# Nanobody Swaps Against a Cyclic Nucleotide-Binding Domain-Containing Protein

The target was a bacterial cyclic nucleotide-binding domain-containing protein, with this sequence: MSELARIETVVFLQSVDVFSYCKAEEVLRIAAIAQERSVAAGEKIYSANEPAEAMFCVVRGSVKVEPGNGETKIVGPLATFGGVDILRSRLRTTSATAETDTLLLAIESDDLFDLLSNNIEIVKALFRHLIERFQHE

The starting design was a nanobody, with both chains numbered sequentially as shown: QVQLQESGGGLVQPGGSLRLSCAASGFTSPPSVARWYRQAPGEEREFVAFILLELGITNYADSVKGRFTISRDNGKNTLYLQMNSLKPEDTAVYFCVAKSRTDPPSWGQGTQVTVSS

The two are predicted to dock like this:
Amino acid sequence: MSELARIETVVFLQSVDVFSYCKAEEVLRIAAIAQERSVAAGEKIYSANEPAEAMFCVVRGSVKVEPGNGETKIVGPLATFGGVDILRSRLRTTSATAETDTLLLAIESDDLFDLLSNNIEIVKALFRHLIERFQHE
Amino acid sequence: QVQLQESGGGLVQPGGSLRLSCAASGFTSPPSVARWYRQAPGEEREFVAFILLELGITNYADSVKGRFTISRDNGKNTLYLQMNSLKPEDTAVYFCVAKSRTDPPSWGQGTQVTVSS
Repeated sequence: MSELARIETVVFLQSVDVFSYCKAEEVLRIAAIAQERSVAAGEKIYSANEPAEAMFCVVRGSVKVEPGNGETKIVGPLATFGGVDILRSRLRTTSATAETDTLLLAIESDDLFDLLSNNIEIVKALFRHLIERFQHE
Repeated sequence: QVQLQESGGGLVQPGGSLRLSCAASGFTSPPSVARWYRQAPGEEREFVAFILLELGITNYADSVKGRFTISRDNGKNTLYLQMNSLKPEDTAVYFCVAKSRTDPPSWGQGTQVTVSS
């Protein structure tokens, strides 16, 4: 059974930075395509060079993201990972492993793109987030 | 166990119409996303239509836009594909795919649509 009610999912996603410029109704649409995924400590979420088919939001727990030749990043609640790959290269550039028992929301790339094709306001909101992130880096 | 069963395929003349159905059972949460795909002999599987079931948001391949309509019944147990103005190039096996918040995508076995004079 689902560990999150629909309203909890919407409230959670409203607090996720990549969606911070989305309106509530746009977040509702994103919540409607999200899938829950429970991952045990030590379980691999994806490996480098695999097809990138989803982005993930951490609801609880932590995820270790390894670029293979750079610094390891630990991703915790409200953070996302794997999103750059589905937009840029379609192949994973990192590996991701759960450090603790972790609950994720998975947003599959095909679902996201089908949603975006009829929702320009979400596209605009994602672009605003990317511009903001670029200017602060 | 999630099970999807397509029906409604058949032989139809160009310009005709068919309505495909996809009956779903065994989901642990209500289905959230559904799609129709099609595959002609010797070709790769091709996207046809998408629906976000809860909100009724749809998307279509350019080749079928304006002719095909994806929909669902009031009980959300059956997905439909209404196919109008059929052309010979629409000949294919049509598959439904559905998933939920907690169930991974499942595929039906397909139903044949043949459009010929």

All structures here were computed, and whether each change helped or hurt binding was likewise predicted by computation, not confirmed by measurement.

## CDR3 and CDR2 at the acidic cluster and the Arg29 helix

Trial 1 made the swap proline 105 to arginine in CDR3 of the starting design, the first incumbent (the best design so far). Pro105 had no lasting contact with the target. The swap is expected to enhance affinity, and it was carried forward. Arg105 formed salt bridges with target Glu108, Asp110 and Asp111. A positive side chain among three acids probably accounts for the gain, although binder Ile57 lost its contact with target Leu115.

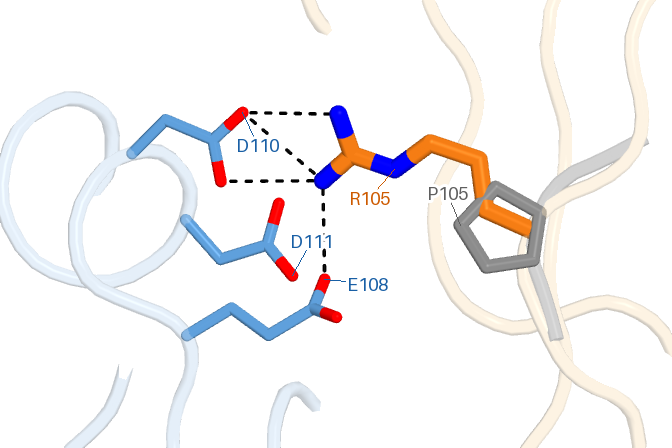
Close-up of proline 105 to arginine, with the old side chain in gray, the new one in orange and target residues Glu108, Asp110 and Asp111 in blue. The close-ups each come from a single predicted structure, whose polar contacts are dashed; a bond that most other predictions lack is treated as absent in the text.

Trial 2 turned to CDR2 with the swap leucine 55 to phenylalanine. Leu55 had rested against target Arg29. The new design is predicted to bind far better than the incumbent, and it took over that role. Phe55 touched target Leu28 and Ala32 as well as Arg29. The larger aromatic ring likely covered more of this helical surface than leucine could.

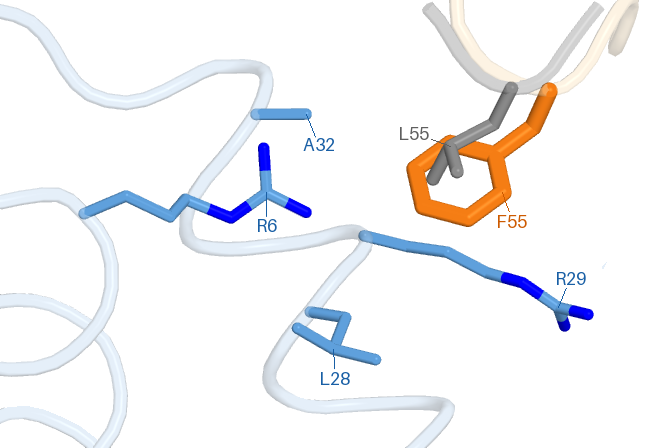
Close-up of leucine 55 to phenylalanine, with target residues Arg6, Leu28, Arg29 and Ala32.

Trial 3 tested leucine 52 to tyrosine, also in CDR2. Leu52 sat against target Arg29, Ala32 and Ile33, a largely nonpolar contact. The swap is predicted to destabilize the complex strongly, so the incumbent stayed. The model gave no reliable placement for the altered binder, which leaves no new contacts to interpret. Tyrosine's greater size and its polar hydroxyl may have suited this spot poorly.

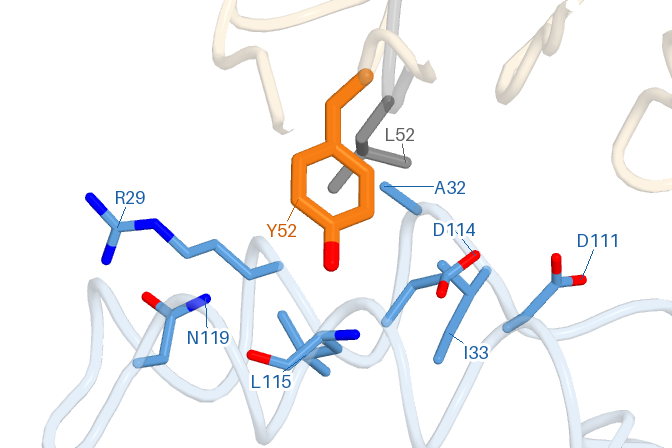
Close-up of leucine 52 to tyrosine, with target residues Arg29, Ala32, Ile33, Asp111, Asp114, Leu115 and Asn119.

## CDR3 and CDR2 from Gln35 to Arg6

Trial 4 made the swap serine 100 to valine in CDR3. Ser100 met the target through its own backbone, which hydrogen-bonded to Gln35. The variant was far inferior to the incumbent by the score and was dropped. Val100 kept that backbone hydrogen bond. Nearby, binder Lys99 lost a hydrogen bond to the backbone of target Ile33, and binder Leu52 moved off the same residue, while Lys99 and Thr102 gained contacts with target Gln35 and Glu36. These mixed shifts do not clearly explain so large a drop.

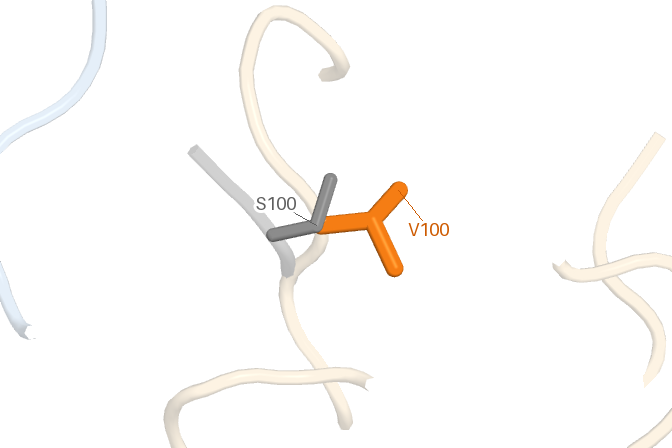
Close-up of serine 100 to valine, with no target residue close enough to be drawn.

Trial 5 returned to CDR2 with leucine 52 to arginine, replacing the same contacts with target Arg29, Ala32 and Ile33. This swap is computed to be highly unfavorable, and the incumbent was retained. Once again no dependable placement emerged. Arginine, like the tyrosine tried earlier, is larger and more polar than leucine, and its positive charge would also be unwelcome near target Arg29.

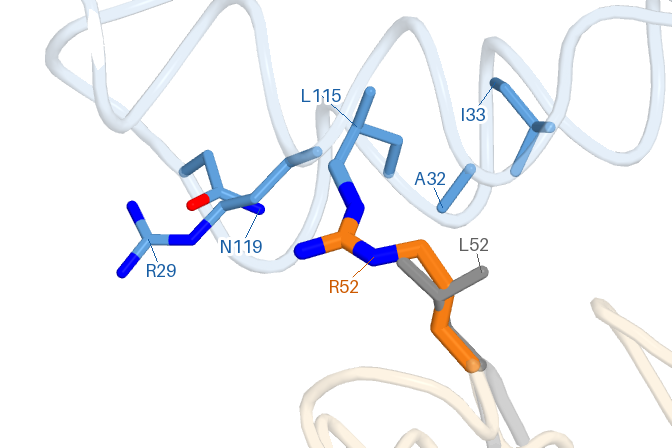
Close-up of leucine 52 to arginine, with target residues Arg29, Ala32, Ile33, Leu115 and Asn119.

Trial 6 made the swap glutamate 54 to phenylalanine in CDR2. Glu54 had held a salt bridge with target Arg6. The change is expected to reduce affinity greatly, and it was not kept. Phe54 still lay against Arg6, but without a charge to pair with it, which probably contributed to the loss. Binder Leu52 also lost target Ile33, and the backbones of binder Ser100 and Asp103 lost their hydrogen bonds to target Gln35, so the damage was not confined to one residue.

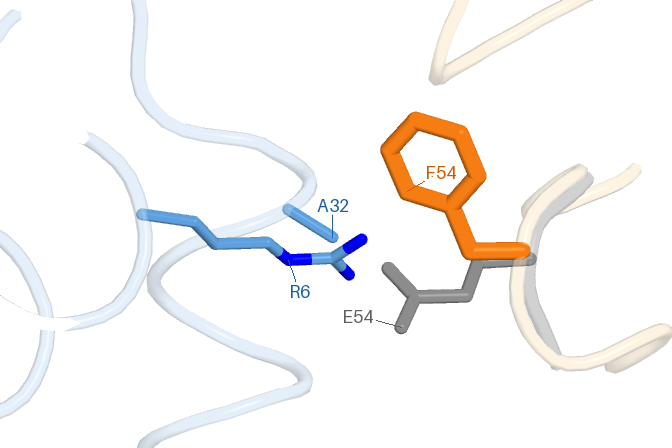
Close-up of glutamate 54 to phenylalanine, with target residues Arg6 and Ala32.

Trial 7 tried aspartate 103 to threonine in CDR3. Asp103 reached the target only through a hydrogen bond from its backbone to Gln35. By the score, the variant was about level with the incumbent, which stayed in place. Thr103 made the same backbone hydrogen bond. That is a likely reason for the small effect, since the side chain had no listed contact to lose.

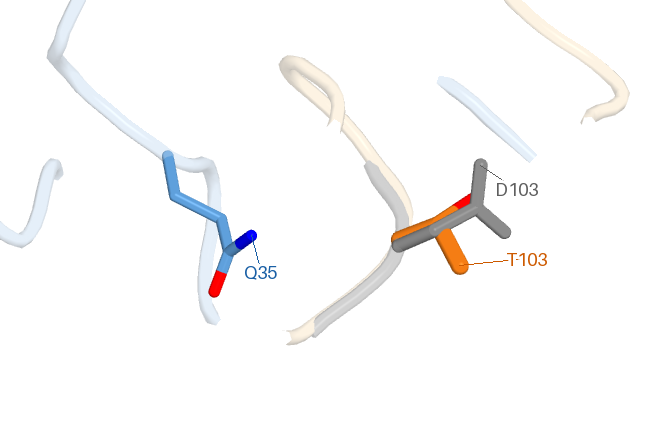
Close-up of aspartate 103 to threonine, with target residue Gln35.

Trial 8 made the swap isoleucine 57 to glutamate in CDR2. Ile57 had rested on target Arg29. The swap is predicted to stabilize the complex, and it became part of the incumbent. Glu57 formed a salt bridge with Arg29, hydrogen-bonded to target Asn119 and touched Asn118. An acid facing a basic residue, with polar neighbors in reach, plausibly suits this place better than a purely nonpolar side chain. Binder Leu52 lost its contact with target Ile33 in the process.

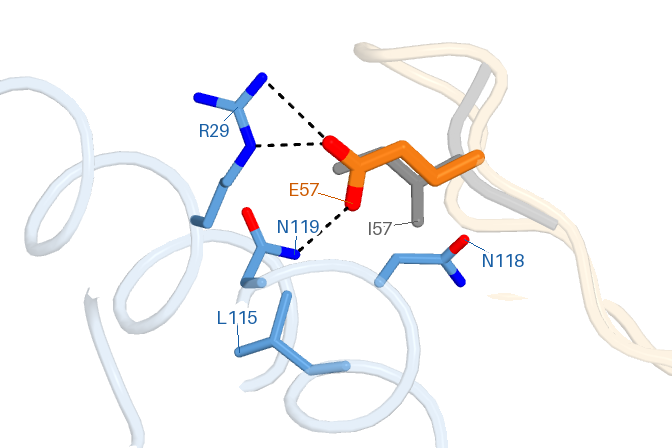
Close-up of isoleucine 57 to glutamate, with target residues Arg29, Leu115, Asn118 and Asn119.

## CDR2 along the helix and near Asp114

Trial 9 swapped phenylalanine 55 to leucine in the updated incumbent, where Phe55 lay against target Leu28 and Arg29. The result is predicted to bind far worse, and phenylalanine was retained. Leu55 touched Arg29 but no longer Leu28. Binder Ser32 also lost a hydrogen bond to the backbone of target Ala32, and binder Arg101 lost one to the backbone of target Leu4. The loss of aromatic surface is a reasonable partial explanation.

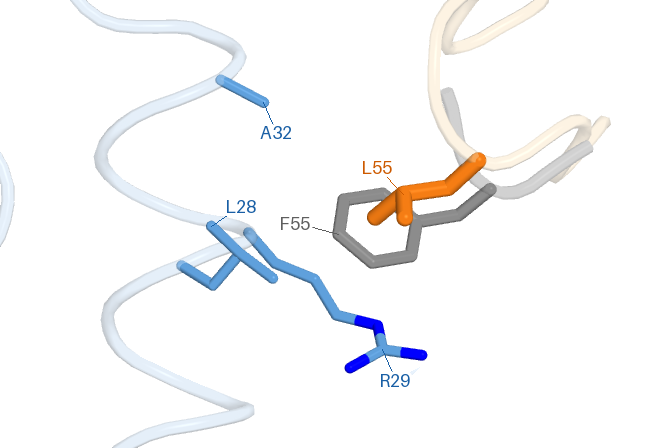
Close-up of phenylalanine 55 to leucine, with target residues Leu28, Arg29 and Ala32.

Trial 10 took the same position further, with phenylalanine 55 to glycine, removing the side chain that touched target Leu28 and Arg29. The swap is computed to be unfavorable, though by less than the leucine version, and the incumbent held. Gly55 made no lasting contact with the target. Losing the ring fits the direction of the result, but the contacts do not explain why glycine fared less badly than leucine.

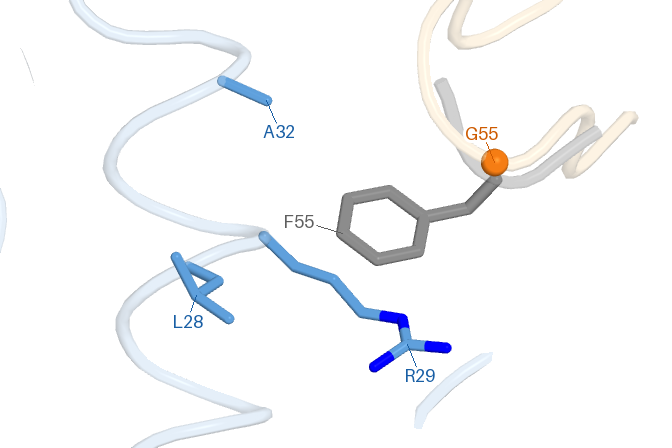
Close-up of phenylalanine 55 to glycine, with target residues Leu28, Arg29 and Ala32.

Trial 11 made the swap asparagine 59 to tyrosine in CDR2. Asn59 hydrogen-bonded to target Asp114 and lay against it. The larger residue is expected to reduce affinity sharply, and it was rejected. Tyr59 instead touched target Asn118 and hydrogen-bonded to Asn119. Binder Arg35 lost its salt bridge with target Asp110, and binder Val33 lost contact with target Asp111. Tyrosine's bulk may have disturbed this polar, acidic neighborhood.

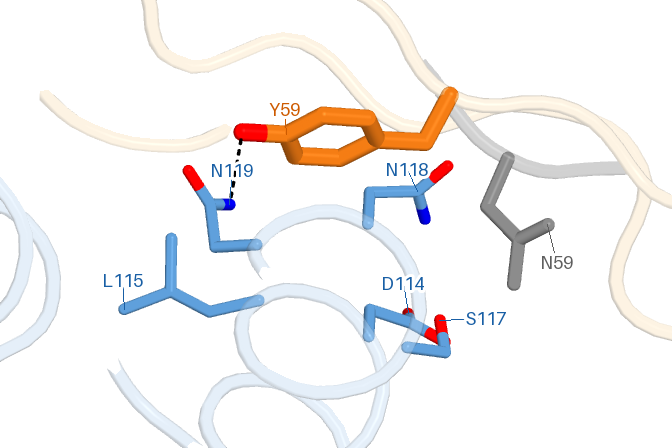
Close-up of asparagine 59 to tyrosine, with target residues Asp114, Leu115, Ser117, Asn118 and Asn119.

Trial 12 examined phenylalanine 55 to tryptophan, again replacing the ring on target Leu28 and Arg29. No meaningful change in affinity is predicted, so the incumbent remained. Trp55 kept both contacts and added Ala32. Elsewhere, the backbone hydrogen bond from binder Asp103 to target Gln35 disappeared. A second aromatic side chain holding the same surface is consistent with the even result.

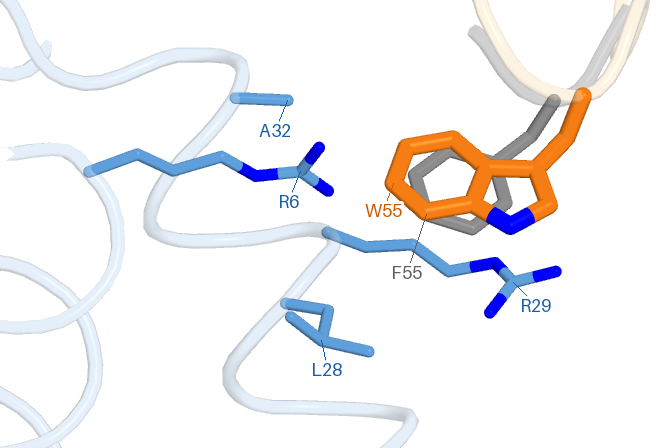
Close-up of phenylalanine 55 to tryptophan, with target residues Arg6, Leu28, Arg29 and Ala32.

## CDR1 at Asp111 and CDR3 along Glu36

Trial 13 moved to CDR1 with the swap valine 33 to tyrosine. Val33 had nestled against target Ile33 and Asp111. The variant was far inferior by the score, and valine stayed. Tyr33 gained a hydrogen bond to Asp111 and still touched it, but the contact with Ile33 was gone. The added hydrogen bond evidently did not compensate in the prediction, perhaps because a bulkier, more polar residue fits poorly beside Ile33.

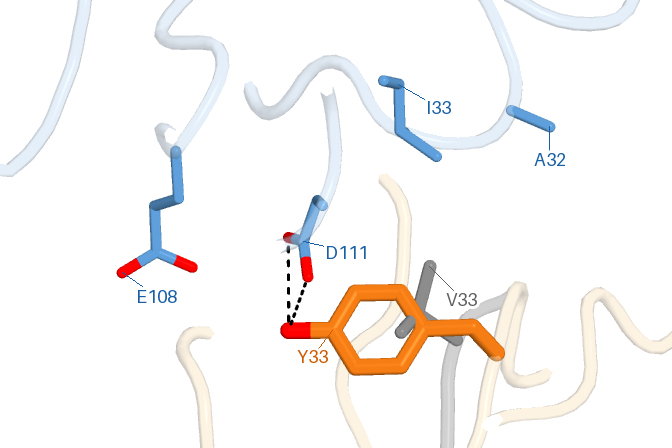
Close-up of valine 33 to tyrosine, with target residues Ala32, Ile33, Glu108 and Asp111.

Trial 14 made the swap arginine 101 to valine in CDR3. Arg101 had a salt bridge with target Glu36, hydrogen bonds to Ser2 and the backbone of Leu4, and a backbone-to-backbone hydrogen bond with Glu36. Despite that list, the swap is computed to be neutral, and the incumbent was unchanged. Val101 kept only the backbone pairing with Glu36, which suggests that the side chain's polar contacts added little to the predicted affinity.

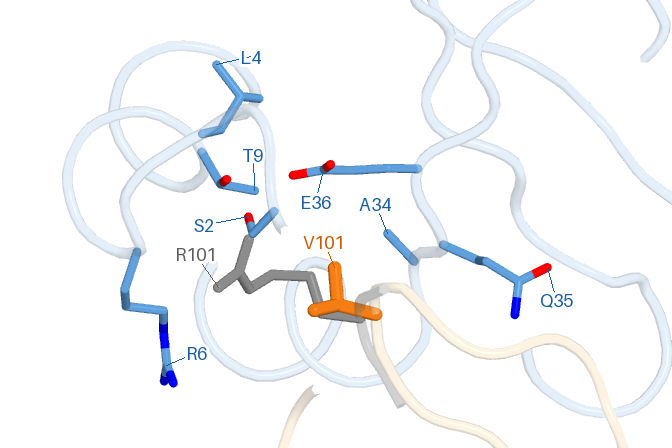
Close-up of arginine 101 to valine, with target residues Ser2, Leu4, Arg6, Thr9, Ala34, Gln35 and Glu36.

Trial 15 made the swap aspartate 103 to isoleucine in CDR3, where the backbone of Asp103 hydrogen-bonded to target Gln35. The complex is predicted to be neither stabilized nor destabilized to any real extent, and aspartate was kept. Ile103 retained the backbone hydrogen bond. As with threonine, changing a side chain that had no target contact of its own appeared to matter little.

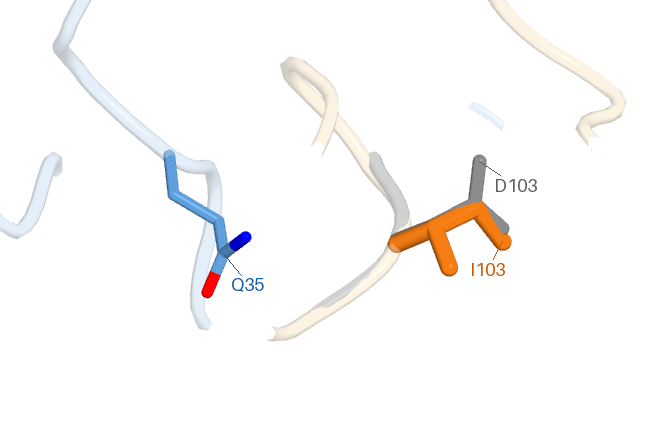
Close-up of aspartate 103 to isoleucine, with target residue Gln35.

Trial 16 tested arginine 101 to lysine, a swap that preserves the positive charge facing target Glu36. The variant is expected to bind about as well as the incumbent, which was not replaced. Lys101 kept the salt bridge and backbone pairing with Glu36 and the hydrogen bond to the backbone of Leu4, and it exchanged Ser2 for Thr9. With charge and backbone pairing both preserved, an even outcome is unsurprising.

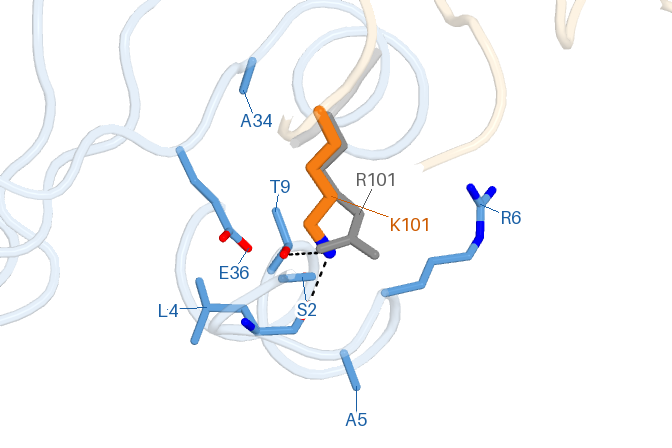
Close-up of arginine 101 to lysine, with target residues Ser2, Leu4, Ala5, Arg6, Thr9, Ala34 and Glu36.

Trial 17 made the swap arginine 101 to tryptophan, giving up the salt bridge with target Glu36 for a large aromatic group. It too was roughly equal to the incumbent by the score and was not adopted. Trp101 spread over target Met1, Thr9, Ala31, Ala34, Glu36 and Leu105, and kept the backbone pairing with Glu36. The broad new contact brought no predicted gain. Backbone pairing was the feature shared by every residue tried here.

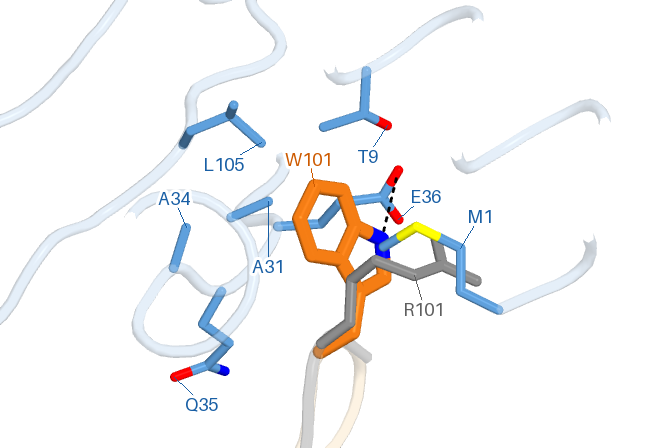
Close-up of arginine 101 to tryptophan, with target residues Met1, Thr9, Ala31, Ala34, Gln35, Glu36 and Leu105.

## The complete interface

The overall best design carried arginine 105, phenylalanine 55 and glutamate 57, and is predicted to bind far better than the starting design. Its sequence was: QVQLQESGGGLVQPGGSLRLSCAASGFTSPPSVARWYRQAPGEEREFVAFILLEFGETNYADSVKGRFTISRDNGKNTLYLQMNSLKPEDTAVYFCVAKSRTDPRSWGQGTQVTVSS

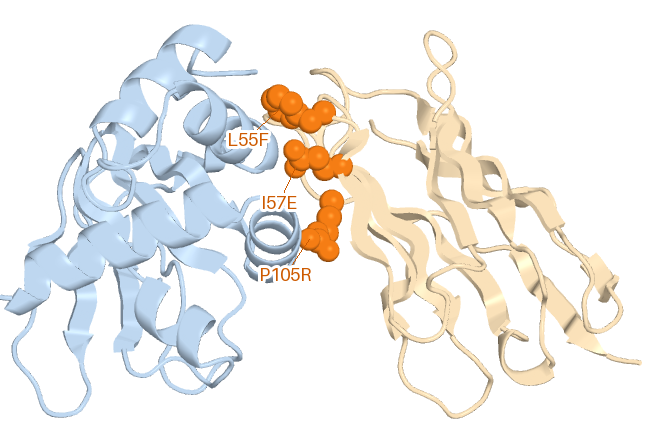
The whole final complex, with the target in pale blue, the binder in pale orange and the side chains that differ from the start as orange spheres.

## What this target wants from a binder

The predictions favor matching charge to each part of the surface. Around target Glu108, Asp110, Asp111 and Asp114, they favor positive side chains: Arg105 improved on proline, and binder Arg35 and Lys99 made salt bridges there, though neither was varied. Near target Arg6 and Arg29 they favor acids, with Glu54 preferred to phenylalanine and Glu57 to isoleucine.

Position 55 calls for an aromatic side chain against target Leu28 and Arg29. Phenylalanine and tryptophan were about equal, while leucine and glycine were worse. Positions 52 and 33 favor compact nonpolar residues, leucine and valine respectively. Tyrosine was strongly unfavorable at both, as was arginine at 52. Asn59 is best kept beside target Asp114, where tyrosine was costly. Ser100 is also best kept, though the reason valine failed there remains unclear.

Positions 101 and 103 tolerated every side chain tried, so they offer room for change, provided the backbone contacts with target Glu36 and Gln35 are respected. The main things to avoid are bulky polar groups at 52 and 33, loss of the aromatic ring at 55, and loss of the acid at 54. A new contact alone is a poor guide: Tyr33 and Trp101 both gained some without any predicted benefit.